The target was a bacterial protein containing a 2Fe-2S iron-sulfur cluster binding domain, and the starting design was a helical minibinder of 94 residues. Every structure and every verdict on binding here came from computation, not measurement.

Target sequence: MLVVFKDVGLEVEATGGENLLELARRAGAPTGSHCGGVCACSKCHVYVTADPGVVTVMQDDERDMLDLAARELRDDSRLSCQTRVVGDGRCEVRISEESFRAYLDDHHEDRGRLVALWRRSR

Starting design: NKLEKLLKALKILEKEIEEYEKDPKKDPKSYFRLLVTLAEIIIDHYEELSKEIQKEYSEKIKNILKKLKEYIKENPDEDFEEIDKKLEKFIKIV

Here is the predicted structure of the unmutated complex.
């Protein structure tokens, strides 16, 4: 099944069990992370629209971290490092501004290109 | 409640940091990203903590800033400038 990163028009085929941060890395989508996926920051914050059963149910630790730290928290907010693809169906992802900015911190040489791409998709 | 969620999140971060402190030179970038993440959450929620806990964590942030200053000198290519300024601003207030 395909996961769609709508901000950048990228798609990646999920083979099961991968989380959305891993999928973003494979797709080349600019999703950041500061904690390396241990649910200790909100820098992998994304917005997910998915059919029931396609992604894992949000656990308490993920919910707590989003509540404490996420910028621009919405009902469809998830931490990409805590959201695994486990079913077939629709899965569309939008990257939060805080996650994009965290990605730019590690990709200084691409900053101009990434900012232009990001603004065009908005 | 919000205080309980905050203390739980801080404990998770501290436990992960303890694992890195066993060999901080193995992956120093991840280690420092965890340290500044801990500091940011404390700073952002400082007024929600009791005075006793505030004192403990303000000392932790001072120690994190000291370590970060040394790390930045050794790794000038890595960008910690915004976080460094945030921690310095906080320490001036406490």
């Amino acid at each position: 099944m395909l996961v769609v990163f709508k901000d950048v028009g990228l798609e990646v085929e999920a083979t099961g069990g991968e989380n959305l941060l891993e999928l973003a890395r494979r797709a080349g989508a600019p999703t950041g992370s500061h904690c390396g996926g241990v649910c200790a920051c909100s820098k992998c914050h994304v917005y997910v629209t998915a059919d029931p059963g396609v992604v894992t149910v949000m656990q308490d630790d993920e919910r707590d971290m989003l509540d404490l730290a996420a910028r621009e928290l919405r009902d469809d907010s998830r931490l990409s490092c805590q959201t695994r693809v486990v079913g077939d169906g629709r899965c569309e992802v939008r990257i939060s501004e805080e996650s994009f900015r965290a990605y730019l911190d590690d990709h200084h040489e691409d900053r101009g290109r990434l900012v232009a791409l990001w603004r065009r998709s908005r | 409640n919000k205080l309980e969620k905050l203390l739980k999140a801080l404990k998770i971060l501290e436990k992960e940091i303890e694992e890195y402190e066993k060999d901080p030179k193995k992956d120093p970038k991840s280690y420092f990203r965890l340290l500044v993440t801990l500091a940011e959450i404390i700073i952002d929620h400082y007024e929600e903590l009791s005075k006793e806990i505030q004192k403990e964590y303000s000392e932790k942030i001072k120690n994190i800033l000291k370590k970060l200053k040394e790390y930045i000198k050794e790794n000038p290519d890595e960008d910690f400038e915004e976080i460094d300024k945030k921690l310095e601003k906080f320490i001036k207030i406490v």

The binder sat on the target mainly through two helices. Helix 1 lay against target Val38, Ala40, Asp61, Asp64 and Leu68. Helix 2 ran from target Asp106, past the loop carrying His34, Cys35 and Cys41, to Met65 and Leu68. Binder Asp79 and Lys86 sat near like charges, target Asp105 and Arg71 respectively.

## Step 1: I41W/D44W

In helix 2, Ile41 packed against target Met65, and Asp44 grazed target Arg71. Replacing both with tryptophan was predicted to worsen binding. No reliable pose emerged, perhaps because the two large rings could not fit, and the starting sequence remained the working design.

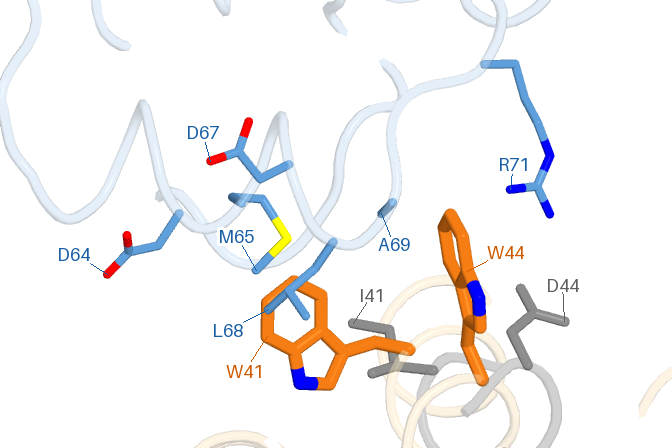
I41W/D44W laid onto the earlier pose near target Met65, Leu68 and Arg71, with old side chains gray, new ones orange and target residues blue. In every panel, a dashed line is a polar contact in that particular model; the text goes by what most predictions agree on, which may be fewer bonds.

## Step 2: L13M/D79E

Leu13 in helix 1 rested on target Ala40, and Asp79 lay in a loop near target Asp105. With L13M/D79E, predicted affinity was about the same. Met13 also reached target Met65, while Glu79 preserved the like-charge pairing. Neither substitution was kept.

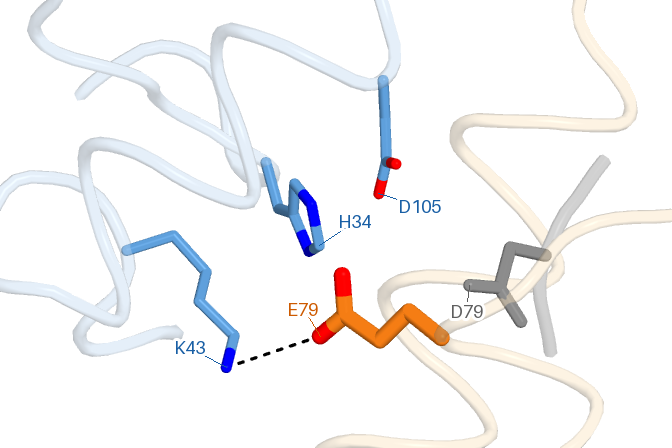
D79E near target His34, Lys43 and Asp105, with the old binder laid onto the new pose.

## Step 3: L13I/D44K

This step replaced Leu13, on target Ala40, and Asp44, at the edge of target Arg71. The modelled hold became far tighter, and the pair entered the working design. Ile13 packed against target Ala40 and Met65, while Lys44 brushed target Leu68, Ala69 and Ala70.

A branched side chain may have fitted better, or lysine may have suited this acidic face. Methionine had also reached Met65 without a gain, so that contact alone seemed insufficient, and neither substitution could take sole credit.

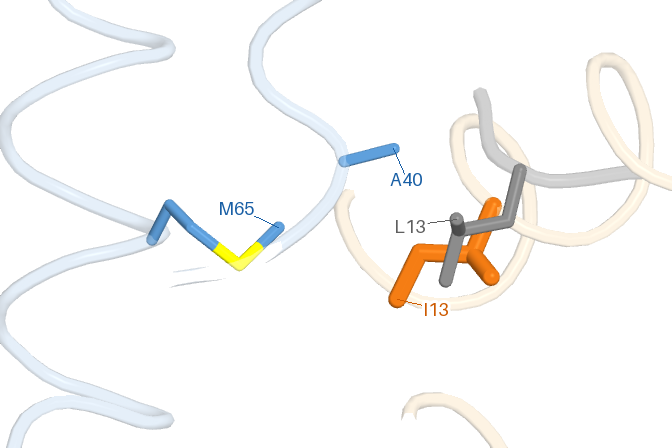
L13I beside target Ala40 and Met65.

## Step 4: S30I/E78D

Neither Ser30 in helix 2 nor Glu78 in a loop had a steady target contact. S30I/E78D was predicted to improve binding, and both were carried forward. Ile30 packed against target Cys35, Asp78 stayed clear of the target, and Lys44 gained a hydrogen bond to the target's Leu68 backbone. New nonpolar contact at Cys35 was a plausible reason, though it was not tested alone.

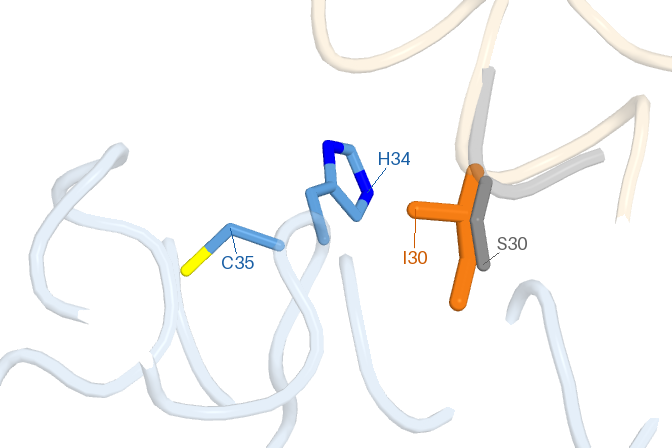
S30I beside target His34 and Cys35.

## Step 5: E16Q/R33K

Glu16 in helix 1 lay on target Val38, while Arg33 in helix 2 packed against target His34 and formed a salt bridge with Asp106. With E16Q/R33K, predicted affinity fell sharply, and the pair was dropped. Both new residues kept those contacts, but binder Ile12 lost its packing against target Asp61. The contacts did little to explain so large a fall.

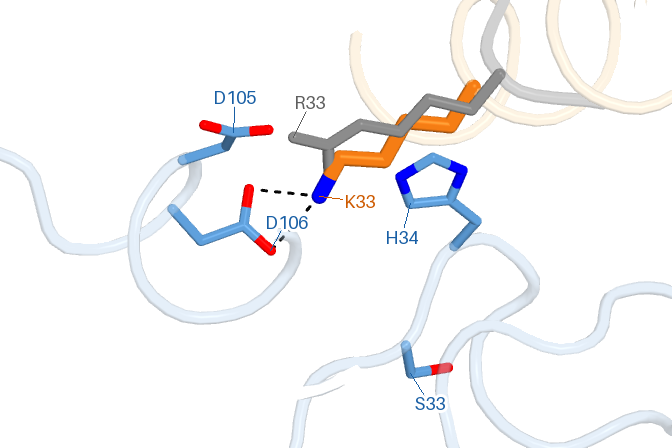
R33K among target Ser33, His34, Asp105 and Asp106.

## Step 6: A9G/E16K

In helix 1, Ala9 lightly touched target Met65 and Leu68, and Glu16 rested on target Val38. A9G/E16K left the modelled hold far looser and was not kept. Gly9 grazed only Leu68, and Lys16 hydrogen-bonded to the target backbone at Val38 and Cys39. Meanwhile, binder Lys5 lost target Asp64, and Lys8 and Ile12 lost target Asp61. Glycine's low helix propensity or the charge reversal may have unsettled the helix.

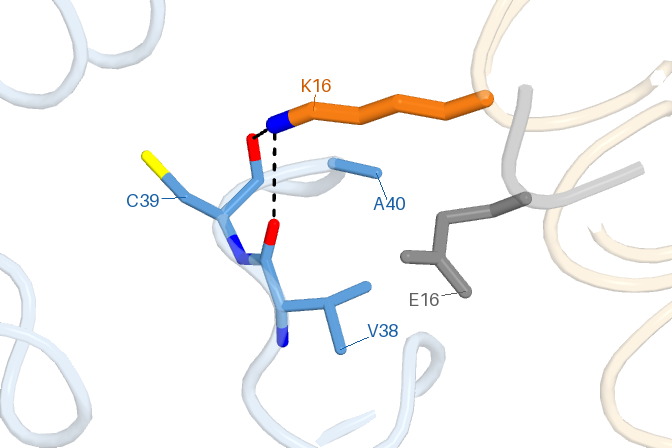
E16K beside target Val38, Cys39 and Ala40.

## Step 7: K8I/K29F

Lys8 in helix 1 and Lys29 in helix 2 formed salt bridges with target Asp61 and Asp106, respectively. K8I/K29F was predicted to worsen binding greatly and was discarded. The variant had no dependable pose, probably because nonpolar side chains could not replace the charge pairing.

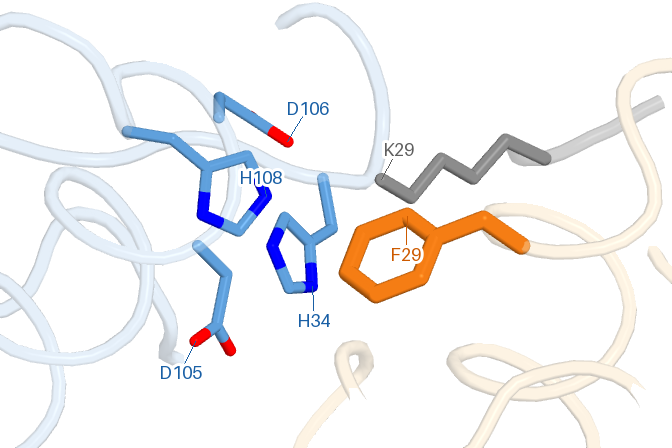
K29F near target His34, Asp105, Asp106 and His108.

## Step 8: K5D/D79E

Lys5 in helix 1 packed against target Asp64, and Asp79 sat near target Asp105. With K5D/D79E, predicted affinity dropped steeply, so the working design stood. Asp5 still touched Asp64 but now shared its charge, and Glu79 stayed near Asp105. Since D79E had been part of a neutral pair in step 2, repulsion at position 5 was the likelier cause.

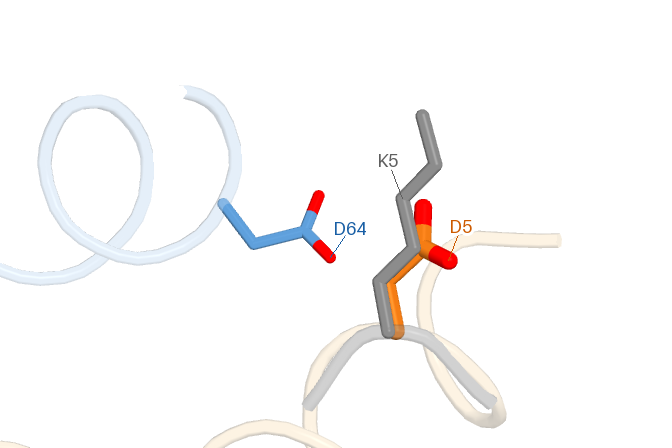
K5D beside target Asp64.

## Step 9: A9P/I30L

Ala9 skimmed target Met65 and Leu68, and Ile30 lay on target Cys35. A9P/I30L loosened the modelled hold and was set aside. Leu30 kept Cys35, while Pro9, Leu10 and Ile41 packed against target Leu68 and Lys8 gained a salt bridge to target Asp64. However, Lys5 and Ile12 lost their packing, and Lys44 lost its hydrogen bond. Proline, which lacks a backbone hydrogen-bond donor, may have distorted helix 1.

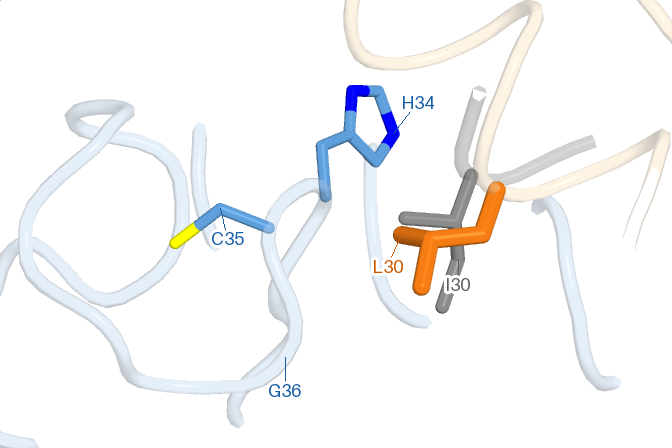
I30L beside target His34, Cys35 and Gly36.

## Step 10: A9V/R33K

This step replaced Ala9, close to target Met65 and Leu68, and Arg33, on target His34 and Asp106. The pair was predicted to leave binding about the same and was not adopted. Val9 packed against target Asp64, Met65 and Leu68, and Lys33 kept arginine's contacts. Binder Lys8 gained a salt bridge to target Asp64, and Thr37 a hydrogen bond to target His34.

Lysine thus looked tolerable at 33, casting suspicion on E16Q in step 5, although valine could have masked a cost.

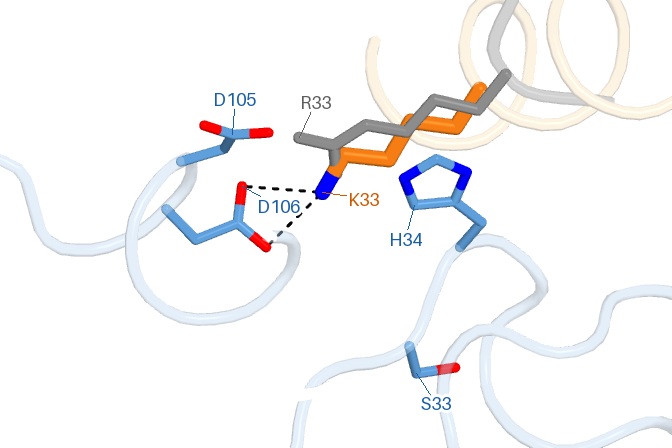
R33K near target Ser33, His34, Asp105 and Asp106.

## Step 11: L6D/E16R

In helix 1, Leu6 packed against target Leu68 and Glu16 against target Val38. With L6D/E16R, predicted affinity was far lower, and the pair was rejected. No trustworthy pose was found. Aspartate was probably a poor partner for leucine, but this was also another large loss accompanying the removal of Glu16.

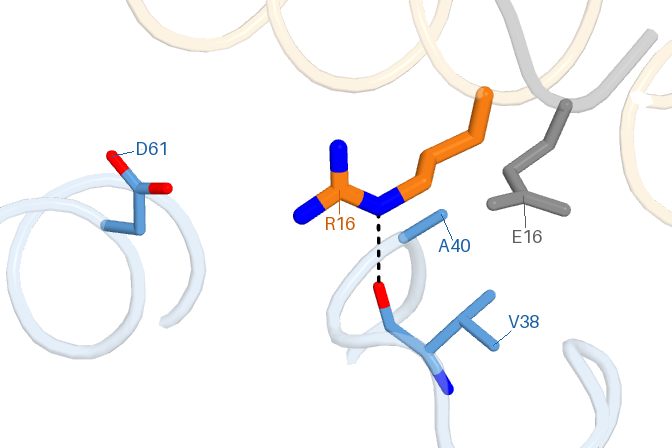
E16R near target Val38, Ala40 and Asp61.

## Step 12: L6V/K29R

Leu6 lay on target Leu68, and Lys29 paired with target Asp106. L6V/K29R gave a looser modelled hold and was not retained. Arg29 preserved the salt bridge, whereas Val6 only grazed Leu68, suggesting that valine was too short.

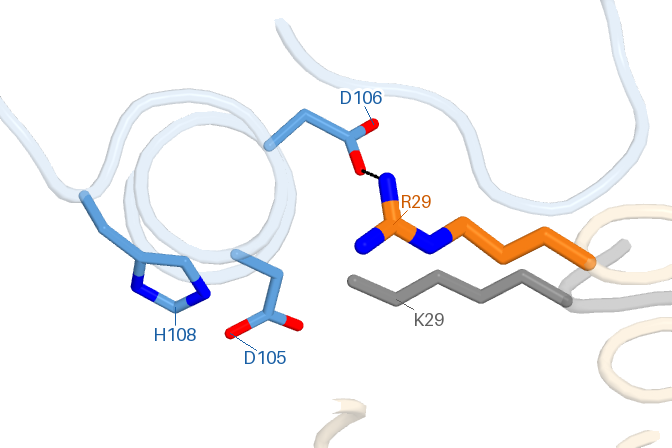
K29R near target Asp105, Asp106 and His108.

## Step 13: R33H/I41L

Arg33 engaged target His34 and Asp106, while Ile41 by now packed against target Ala69. R33H/I41L was predicted to improve binding and joined the working design. His33 stayed on His34 without the salt bridge, Leu41 covered target Leu68 as well as Ala69, and Ile12 gained target Ala40. Better packing may have outweighed the lost charge pair, though the substitutions were not separated.

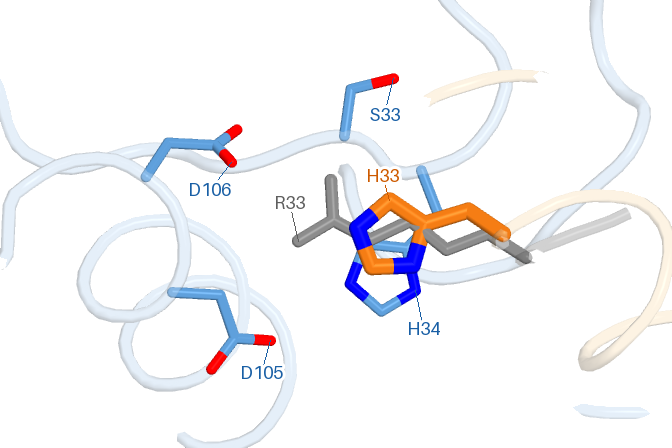
R33H among target Ser33, His34, Asp105 and Asp106.

## Step 14: L41M/E82D

Leu41 rested on target Leu68 and Ala69, and Glu82 in helix 4 had no lasting target contact. With L41M/E82D, predicted affinity was roughly maintained, and the working design stayed as it was. Met41 shifted to target Met65, apparently trading one nonpolar contact surface for another, while Asp82 remained off the interface.

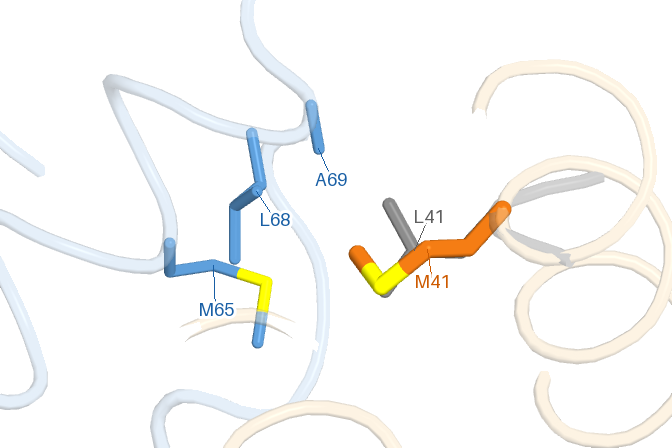
L41M beside target Met65, Leu68 and Ala69.

## Step 15: H33Y/L68I

His33 packed against target His34, while the binder's own Leu68, in helix 3, made no steady contact with the target. H33Y/L68I loosened the modelled hold and was dropped. Tyr33 kept His34 and added a hydrogen bond to target Asp105, binder Asp79 no longer sat close to that like charge, and Ile68 stayed off the interface. These seemingly helpful changes did not explain the loss, which might have come from tyrosine's bulk or the binder's internal packing.

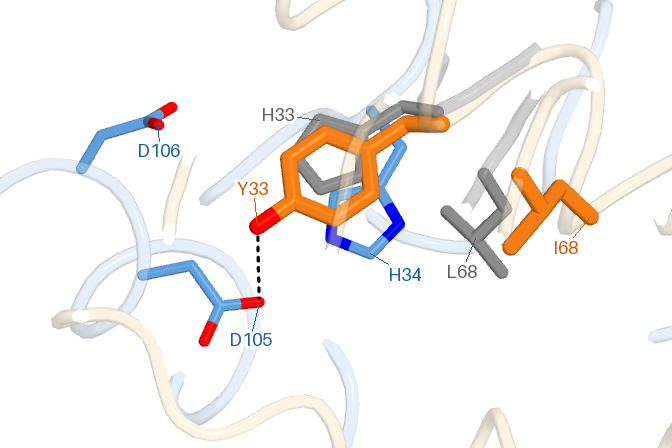
H33Y/L68I, with target His34, Asp105 and Asp106 drawn.

## Step 16: K29L/E82D

Lys29 formed a salt bridge with target Asp106 and a hydrogen bond to the Asp105 backbone, while Glu82 lay off the interface. K29L/E82D was predicted to worsen binding and was not kept. Leu29 merely brushed Asp106, and Asp82 made no steady contact. Since E82D had been part of a neutral pair in step 14, losing lysine's polar contacts was the probable cause.

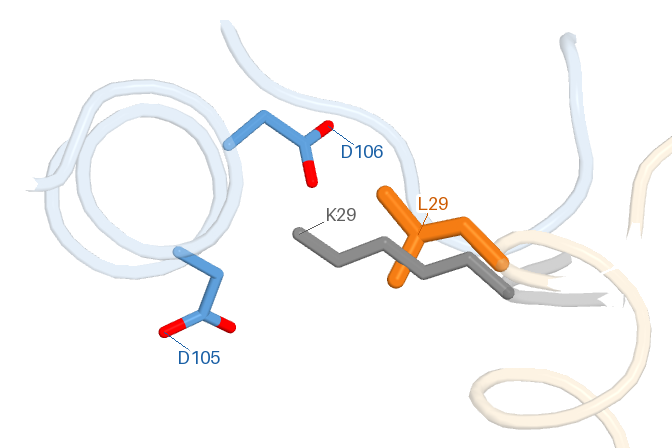
K29L beside target Asp105 and Asp106.

## The final design and the target's preferences

The best design came from step 13 and carried L13I/S30I/R33H/I41L/D44K/E78D. It had a confidently modelled interface and was predicted to bind far better than the start.

Final design: NKLEKLLKALKIIEKEIEEYEKDPKKDPKIYFHLLVTLAELIIKHYEELSKEIQKEYSEKIKNILKKLKEYIKENPDDDFEEIDKKLEKFIKIV

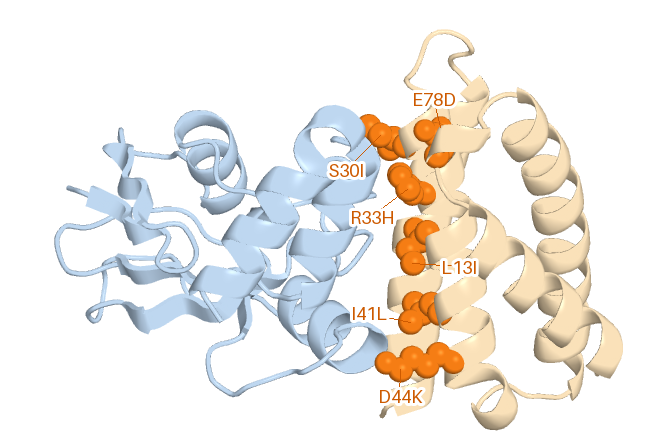
The whole final complex, with the target pale blue, the binder pale orange and side chains that differ from the start as orange spheres.

Because substitutions came in pairs, preferences at single positions remained inferences. The predictions favored medium-sized nonpolar side chains across the middle of the site: binder Leu6 on target Leu68, Ile13 on Ala40 and Met65, Ile30 on Cys35, and leucine or methionine at 41 against the stretch from Met65 to Ala69. Binder Leu34, Thr37 and His45, never varied, contacted target Cys35, Cys41 and Leu68, respectively.

Around that patch, the predictions favored binder lysines at 5, 8 and 29, facing target Asp64, Asp61 and Asp106, and Lys44 at the target's Leu68 backbone. Histidine at 33 suited target His34 without needing a salt bridge. Glu16 on target Val38 looked worth keeping, since every pair that replaced it fared far worse, although the contacts did not show why.

The predictions disfavored paired tryptophans at 41 and 44, glycine or proline at 9, a shorter or acidic residue at 6, an acid at 5, and nonpolar replacements at 8 and 29. Extra hydrogen bonds alone did not reliably raise predicted affinity.